The target is the copper homeostasis periplasmic binding protein CopC from Alphaproteobacteria.

Target sequence: MPKALSYALLILAASASSAFAHAHLSSTVPSATSVVAAPTDITLKFSEGVEIGLSGVKVTGPDGHAAPTSEPSLVEGDDTQVRVRPSQPLQPGTYQVDWHVLAKDGHPTHGTYKFTVGP

Starting minibinder sequence: NEKIKKKIKRLKKTYKRFKKAVERFFEELDRGEAEVEHGTPEEAREIWKEIFEEYKKKYKKKLKALEAAQ

Predicted complex (target, then binder):
């Protein structure tokens, strides 16, 4: 027991150090793959802080055209939460969100997800 | 005038930091050392080339506007 526990502790510590090097998308509002009423805000939460002025969010509507939004901003100054606001009410359909961020640690990341506005 | 000079200095510093971060990312992709969560390293390179070119255009436009306002 004690020798095996000691090895497990060493391995776990090394793994933990590596796991926090990059910003990844932790959650969204609306949730990915959800069906919701038309949101007034689209919020992305990241695993670590991001540089808002070097981050971007693009929303593509069900017709394949950009759905215009505000510039990205932080939710109440929290640099892990990025918000955009649609310029017009979102019509029913599936939306694709393409995002990119520069993490505070200097690492760029990007991704995509979808949500659906119900009738 | 002094506010404009401060804005230019900050804009250049921010752009230089971004350029360095993207160039380092490209070097990591070239070495097969980059972590890419979405798509392939080749797709990530193309995505970030386009993002960087858009930021470069915005930077040049903002810089030109600030220099004209001096």
């Amino acid at each position: 027991m004690p020798k095996a526990l000691s090895y497990a502790l060493l391995i776990l510590a090394a793994s933990a150090s590596s796991a926090f090097a990059h910003a990844h998308l932790s959650s969204t509002v609306p949730s990915a793959t959800s069906v919701v009423a038309a949101p007034t805000d689209i919020t992305l939460k990241f695993s670590e802080g991001v540089e808002i002025g070097l981050s971007g969010v693009k929303v593509t509507g069900p017709d394949g055209h950009a759905a215009p939004t505000s510039e990205p901003s932080l939710v109440e100054g929290d640099d892990t939460q990025v918000r955009v606001r649609p310029s017009q009410p979102l019509q029913p359909g599936t939306y694709q969100v393409d995002w990119h961020v520069l993490a505070k640690d200097g690492h760029p990341t990007h991704g995509t997800y979808k949500f659906t506005v119900g009738p | 005038n002094e506010k404009i000079k401060k804005k230019i200095k900050r804009l250049k510093k921010t752009y230089k930091r971004f350029k360095k971060a993207v160039e380092r990312f490209f070097e990591e992709l070239d070495r097969g050392e980059a972590e890419v969560e979405h798509g392939t390293p080749e797709e990530a390179r193309e995505i970030w080339k386009e993002i960087f070119e858009e930021y470069k255009k915005k930077y040049k436009k903002k810089l030109k506007a600030l220099e004209a306002a001096q």

Every structure and binding outcome described here is a computational prediction, and none has been measured.

The first mutant carries E35T, which is predicted to be tolerated, with no clear change from the start. In the binder's loop, E35 rests against target H22 and hydrogen bonds to it. Threonine keeps the contact without the bond, suggesting that the bond contributes little. The starting design remains the incumbent, the best design so far.

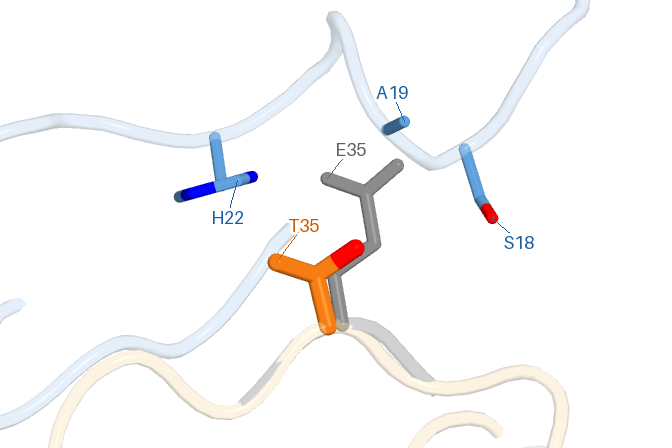
E35T beside target S18, A19 and H22, with the old side chain gray, the new one orange and target residues blue. Dashes in these pictures mark polar contacts in a single prediction; the discussion ignores those that don't recur across predictions.

With E35I, predicted affinity increases. Isoleucine also gives up the hydrogen bond, but it lies against target F20 as well as H22. A larger nonpolar side chain plausibly suits these rings better than glutamate or threonine does. This mutant becomes the incumbent.

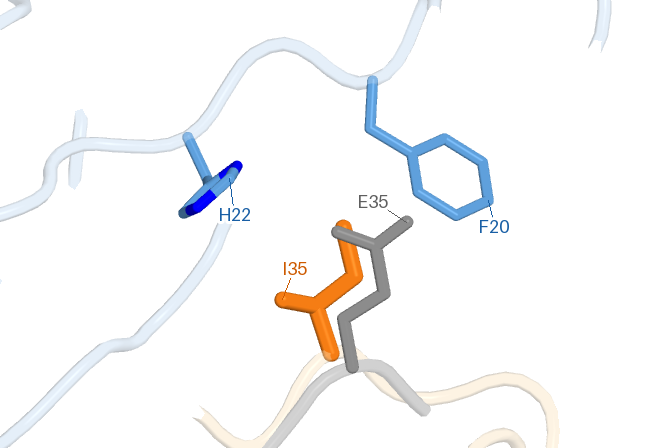
E35I with target F20 and H22.

A21Q, R24Q and E37L together come out behind the incumbent in the prediction. On the binder's first helix, residue 21 shifts from target L102 to G106, and residue 24 loses its hydrogen bonds to target H107 and the G106 backbone. In the loop, L37 stays against target H24 and trades a hydrogen bond to H22 for contact with T109. Binder W48 also loses its packing against target H110. No single mutation can be blamed, and none is kept.

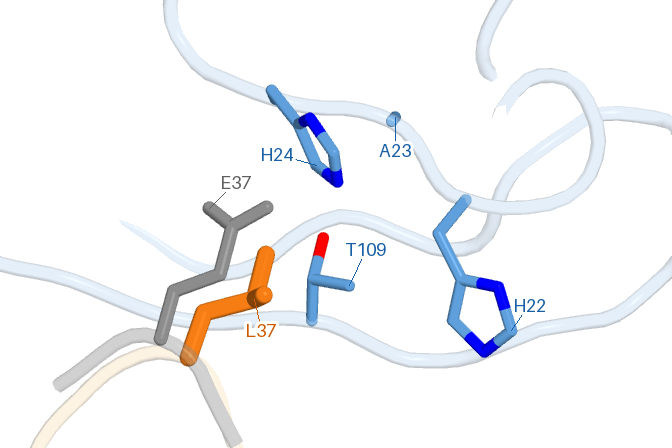
E37L with target H22, A23, H24 and T109.

The combination of F18L, F25P and I35F is predicted to be severely damaging. In the incumbent, these positions touch target L54, P108 and the F20/H22 pair, respectively. The mutant cannot be placed reliably on the target, so its contacts are unknown. Proline may disrupt the first helix, although its effect is not isolated.

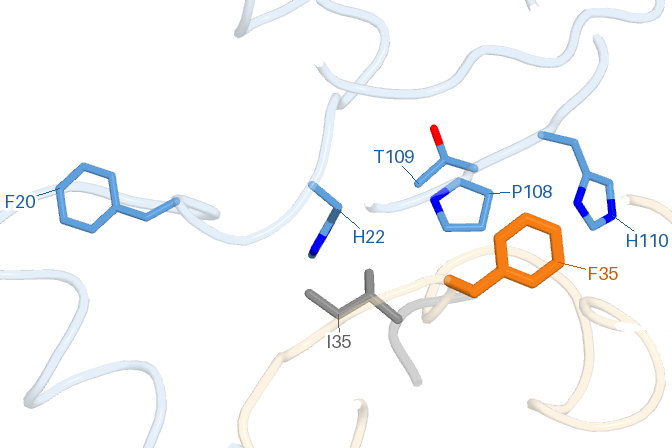
I35F with target F20, H22, P108, T109 and H110.

With T14I, R17D and F18W, predicted affinity decreases sharply. Binder W18 still meets target L54, but I14 now only grazes it. Replacing R17 removes a salt bridge to target E51 and a hydrogen bond to the K104 backbone, and the aspartate finds no lasting partner. Repulsion from E51 and a looser fit around L54 could both contribute.

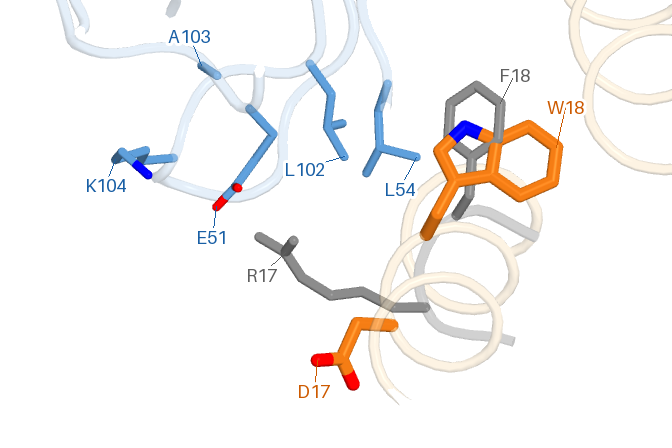
F18W and R17D with target E51, L54, L102, A103 and K104.

The mutant pairing E37K with A44Y comes out behind in the prediction. On the second helix, Y44 makes fuller contact with target H110 than alanine does. In the loop, however, K37 loses the glutamate's contacts with target H22 and H24, and binder H38 leaves target G111. The losses along the loop may outweigh the added aromatic contact.

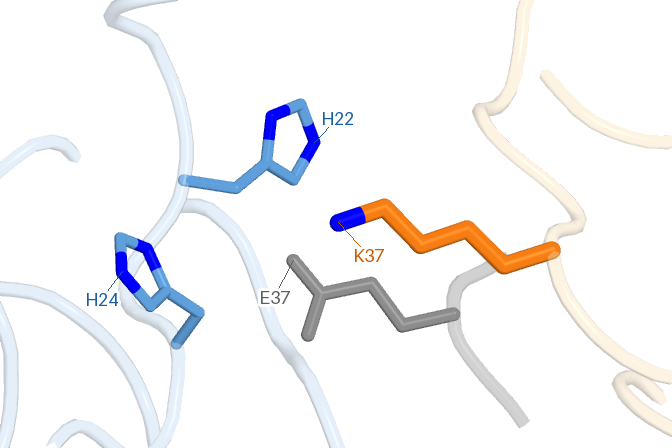
E37K with target H22 and H24.

Combining E37R, A44D and W48I causes a large decrease in predicted affinity. Binder W48 spans target H100, P108, T109 and H110 and hydrogen bonds to H110, whereas isoleucine reaches only P108 and H110. R37 stays against target H24. New hydrogen bonds from binder D44 to target H110 and from binder E28 to target H107 do not rescue the mutant. Loss of the broad indole ring is a likely cause, though the other mutations may share in it.

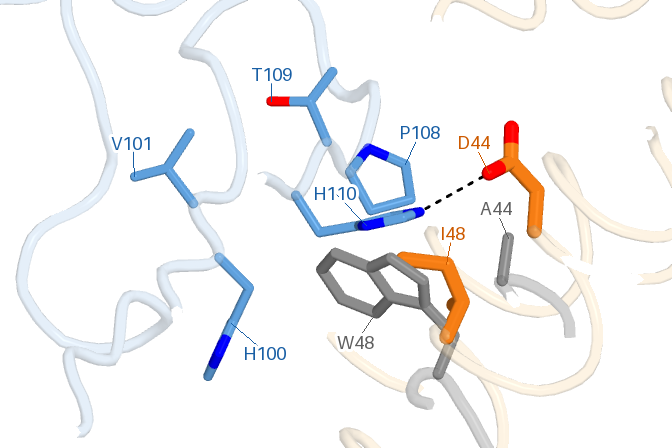
W48I and A44D with target H100, V101, P108, T109 and H110.

F25Y with H38E is predicted to be advantageous. Y25 sits on target P108 just as phenylalanine does. E38 keeps the contact with target G111 and extends to T112, where it hydrogen bonds to the backbone. A carboxylate is a good acceptor for an exposed backbone amide, which could explain the gain, but this pair alone cannot assign the credit. Both mutations join I35 in the new incumbent.

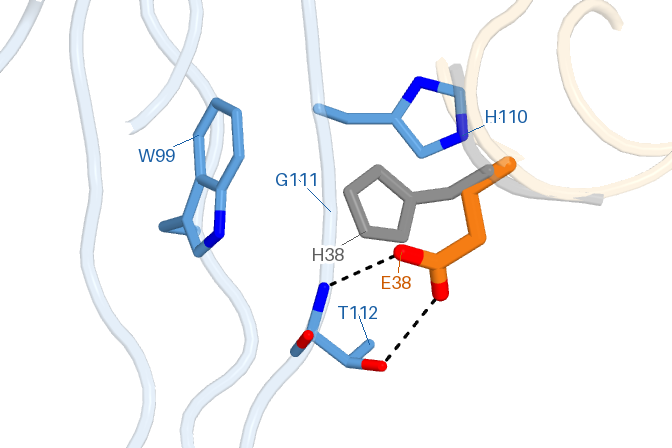
H38E with target W99, H110, G111 and T112.

A44N plus Y55D comes out far behind in the prediction. Residue 44 still only brushes target H110. D55 exchanges the tyrosine's contact with target L54 for a hydrogen bond to H100. Elsewhere, binder T14 gains target G53, while E38 loses its G111 contact and its bond to the T112 backbone. Replacing an aromatic ring with a charge near a leucine is probably unfavorable, and the loop's looser hold may add to the cost.

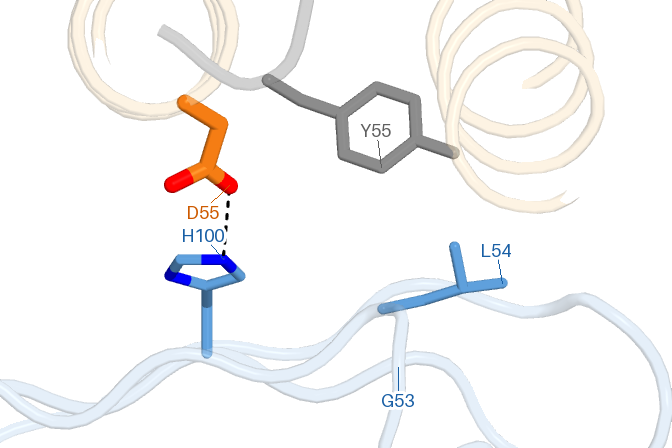
Y55D with target G53, L54 and H100.

A21N and I51T together leave predicted affinity about the same. N21 moves from target L102 to G106, while T51 keeps target H100, hydrogen bonds to it and also reaches L54. Binder F18, E38 and I47 gain interactions, but T14 loses target L54, and W48 loses T109 and its bond to H110. The gains and losses appear to cancel, and the incumbent stands.

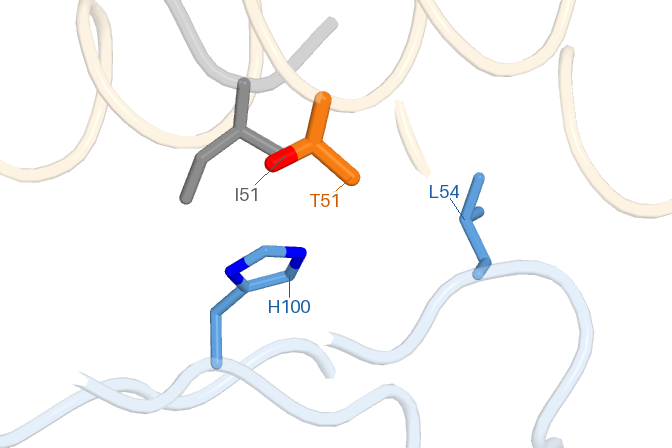
I51T with target L54 and H100.

R24L alone is predicted to be tolerated. In this incumbent, binder R24 only skims target G106, and leucine makes no persistent contact. The position seems to contribute little here, and arginine is retained.

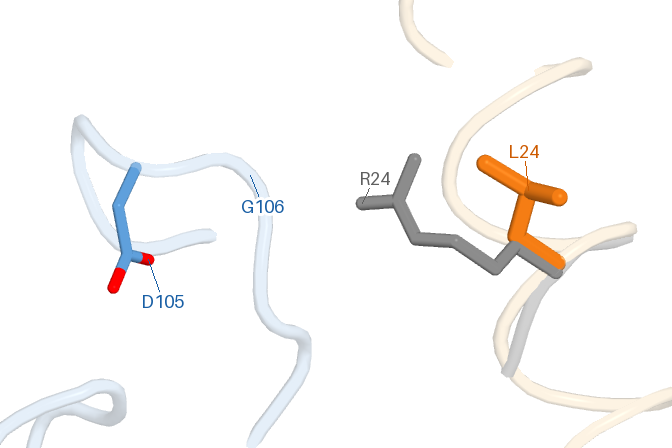
R24L with target D105 and G106.

When F18L is made on its own, predicted affinity decreases. Leucine still touches target L54 and adds E51, but binder T14 loses L54 and W48 loses its hydrogen bond to target H110. New interactions of W48 with target V101 and of the E38 backbone with H110 do not compensate. The phenyl ring may help seat both helices in a way that leucine cannot.

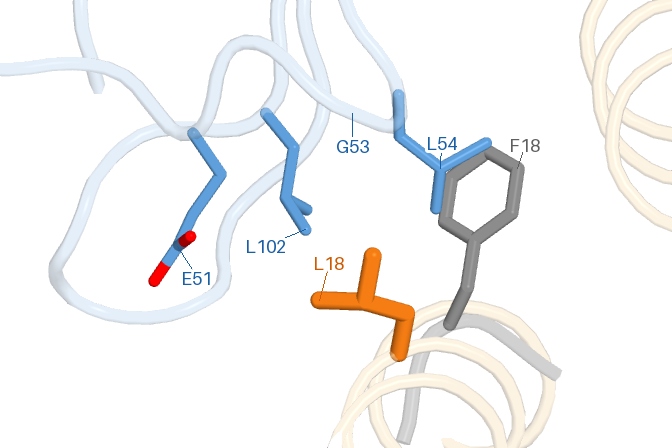
F18L with target E51, G53, L54 and L102.

The A21R and W48F pair is predicted to be strongly damaging. R21 leaves target L102 for G106 and hydrogen bonds to its backbone. F48 touches target H100, P108, T109 and H110, but it lacks the indole NH and makes no hydrogen bond to H110. Either that loss or the bulk at position 21 could be responsible.

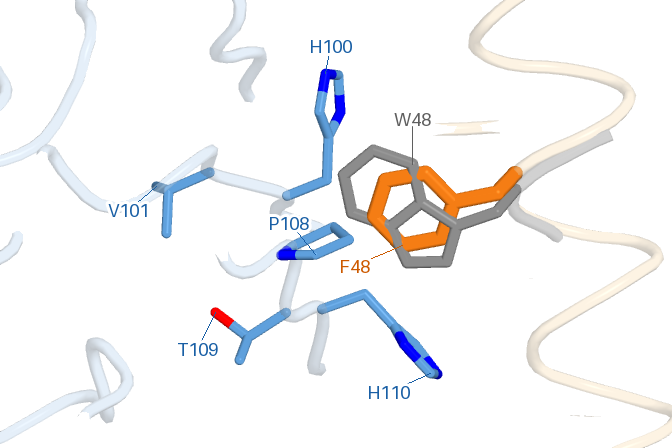
W48F with target H100, V101, P108, T109 and H110.

A mutant with A21N, I35L and I47F falls far behind in the prediction. N21 again swaps target L102 for G106. L35 keeps target H22 but loses A19, which I35 touches in this incumbent. F47 reaches target H100 in addition to H110, and binder Y55 gains hydrogen bonds to target H100 and the S55 backbone. The contacts do not explain so large a drop.

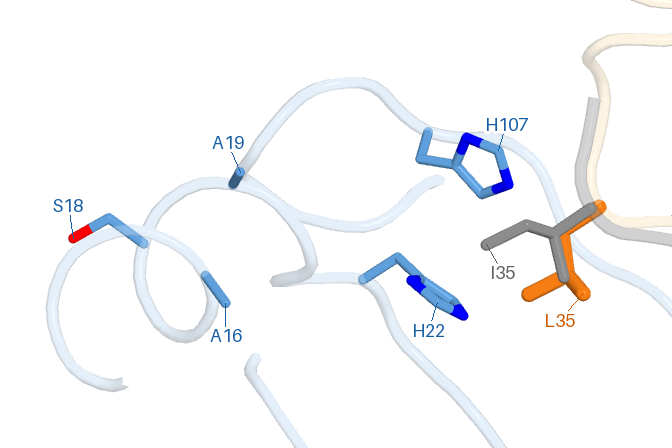
I35L with target A16, S18, A19, H22 and H107.

E38D comes out level with the incumbent in the prediction. The shorter aspartate no longer lies against target T112, but it keeps the hydrogen bond to that residue's backbone and the contact with G111. Its own backbone also bonds to target H110. Either carboxylate seems to serve, and E38 stays.

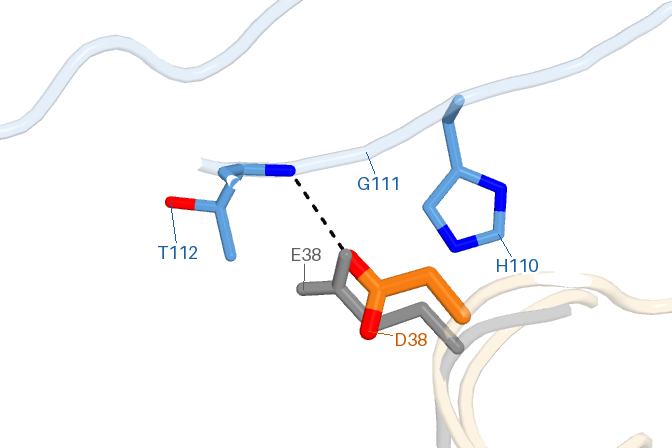
E38D with target H110, G111 and T112.

F18L combined with E37I is predicted to be damaging. L18 touches target E51, L54 and L102, and I37 meets target T109 in place of the glutamate's faint contacts with H22 and H24. Binder W48 shifts toward target V101 and L102, losing T109 and its bond to H110, while T14 loses L54. The pattern resembles that of F18L alone, so E37I need not be at fault.

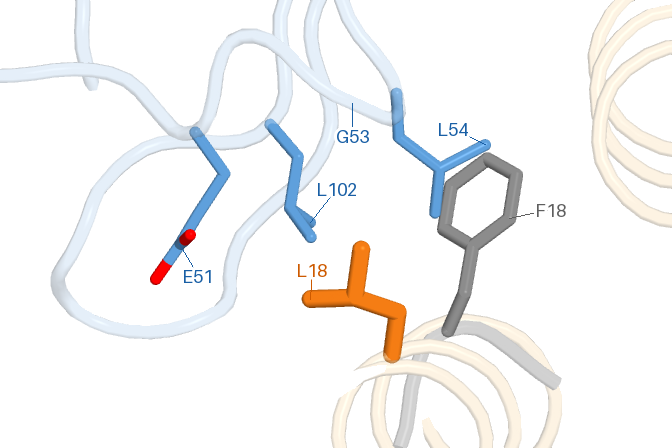
F18L with target E51, G53, L54 and L102.

With A44K and W48V, predicted affinity decreases steeply. The prediction yields no trustworthy arrangement of the complex, so new contacts cannot be read. Valine is probably too small to replace tryptophan across target H100, P108 and T109, although a lysine near target H110 may also interfere.

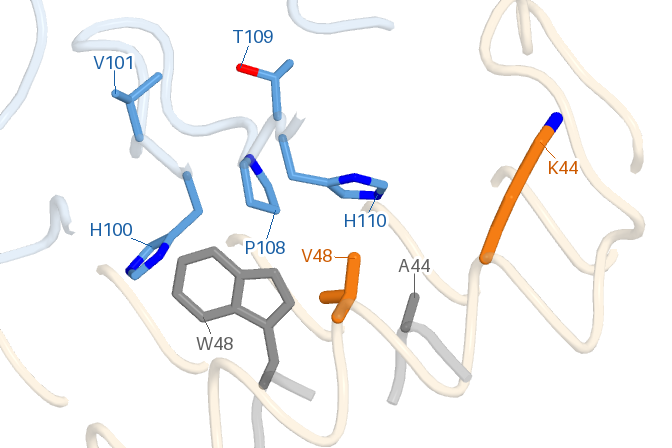
W48V and A44K with target H100, V101, P108, T109 and H110.

R17F, I35L and E37L together come out ahead in the prediction. F17 gives up the salt bridge to target E51 and lies across L54, L102 and G106, a largely nonpolar patch suited to a phenyl ring. L35 keeps target H22 while losing A19, and L37 settles against target H24 and T109. Binder A21 adds target G106, and the E38 backbone bonds to H110. Wider nonpolar contact plausibly drives the gain, but no mutation is isolated, and both leucines also occur in mutants that fall behind. All three pass into the new incumbent.

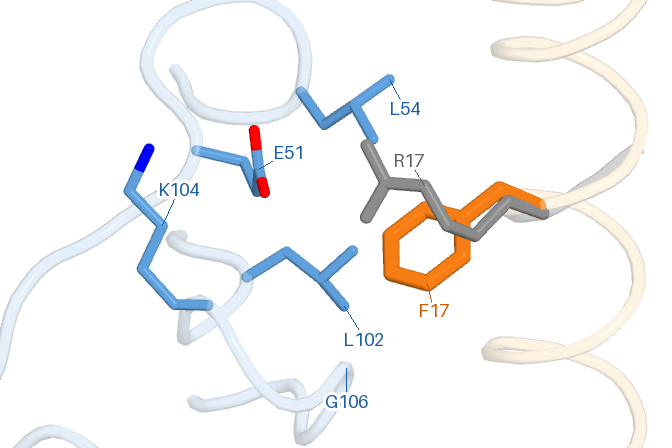
R17F with target E51, L54, L102, K104 and G106.

E38H, which restores the starting residue, is predicted to be damaging. Histidine touches target H110 and G111 and keeps the backbone bond to H110, but it loses all interaction with T112, including hydrogen bonds to its backbone and side chain. Binder F18 also loses target L102, and new bonds from binder Y55 to target S55 and H100 do not make up the difference. This single mutation supports the inference that a carboxylate reaching T112 matters. E38 is retained.

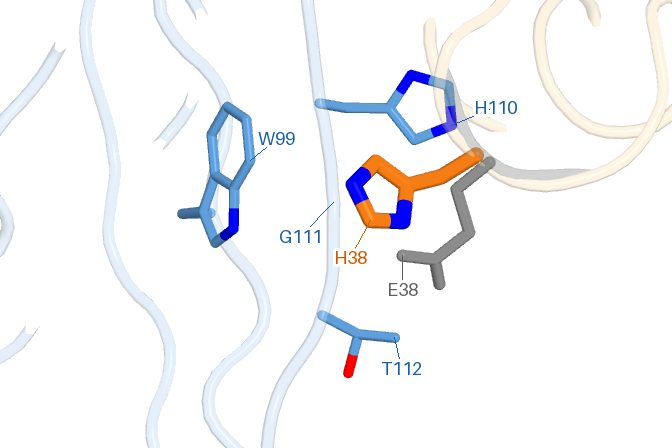
E38H with target W99, H110, G111 and T112.

The best design overall carries R17F, F25Y, E35L, E37L and H38E relative to the start. It comes out far ahead of the starting design in the prediction, and its interface is modelled with confidence.

Final sequence: NEKIKKKIKRLKKTYKFFKKAVERYFEELDRGEALVLEGTPEEAREIWKEIFEEYKKKYKKKLKALEAAQ

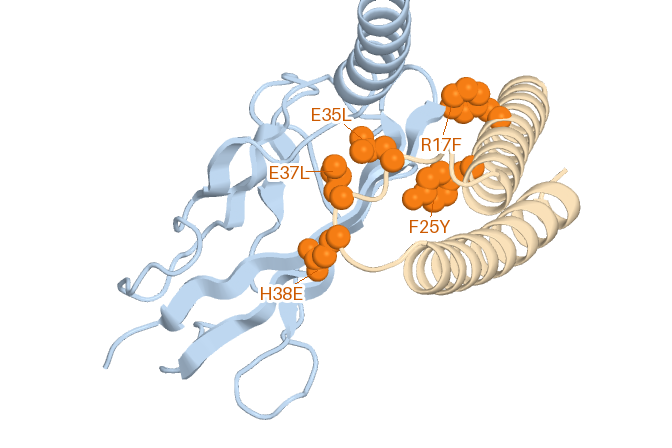
The final complex, with the target pale blue, the binder pale orange and the side chains that differ from the start as orange spheres.

The predictions favor a binder that covers target L54 and L102 with mostly nonpolar side chains. On the first helix, F17, F18 and a small A21 do this, with T14 alongside and an aromatic residue at 25 over target P108. The second helix adds Y55 against target L54, and I47 and I51 against H110 and H100. Tryptophan is favored at 48, where it spans target H100, P108 and T109 and hydrogen bonds to H110. Every mutant lacking it falls far behind, though each carries other mutations too. In the loop, the predictions favor an aliphatic residue at 35 against target H22, accommodate leucine at 37 against H24 and T109, and prefer an acidic residue at 38 to bond with the T112 backbone.

The predictions argue against leucine at binder position 18 and histidine at 38. On the weaker evidence of combined mutations, they also disfavor a smaller residue at 48, aspartate at 17 or 55, a positive charge at 37 and proline within the first helix. Extra hydrogen bonds alone do not reliably increase predicted affinity, particularly when they come at the expense of aromatic contact.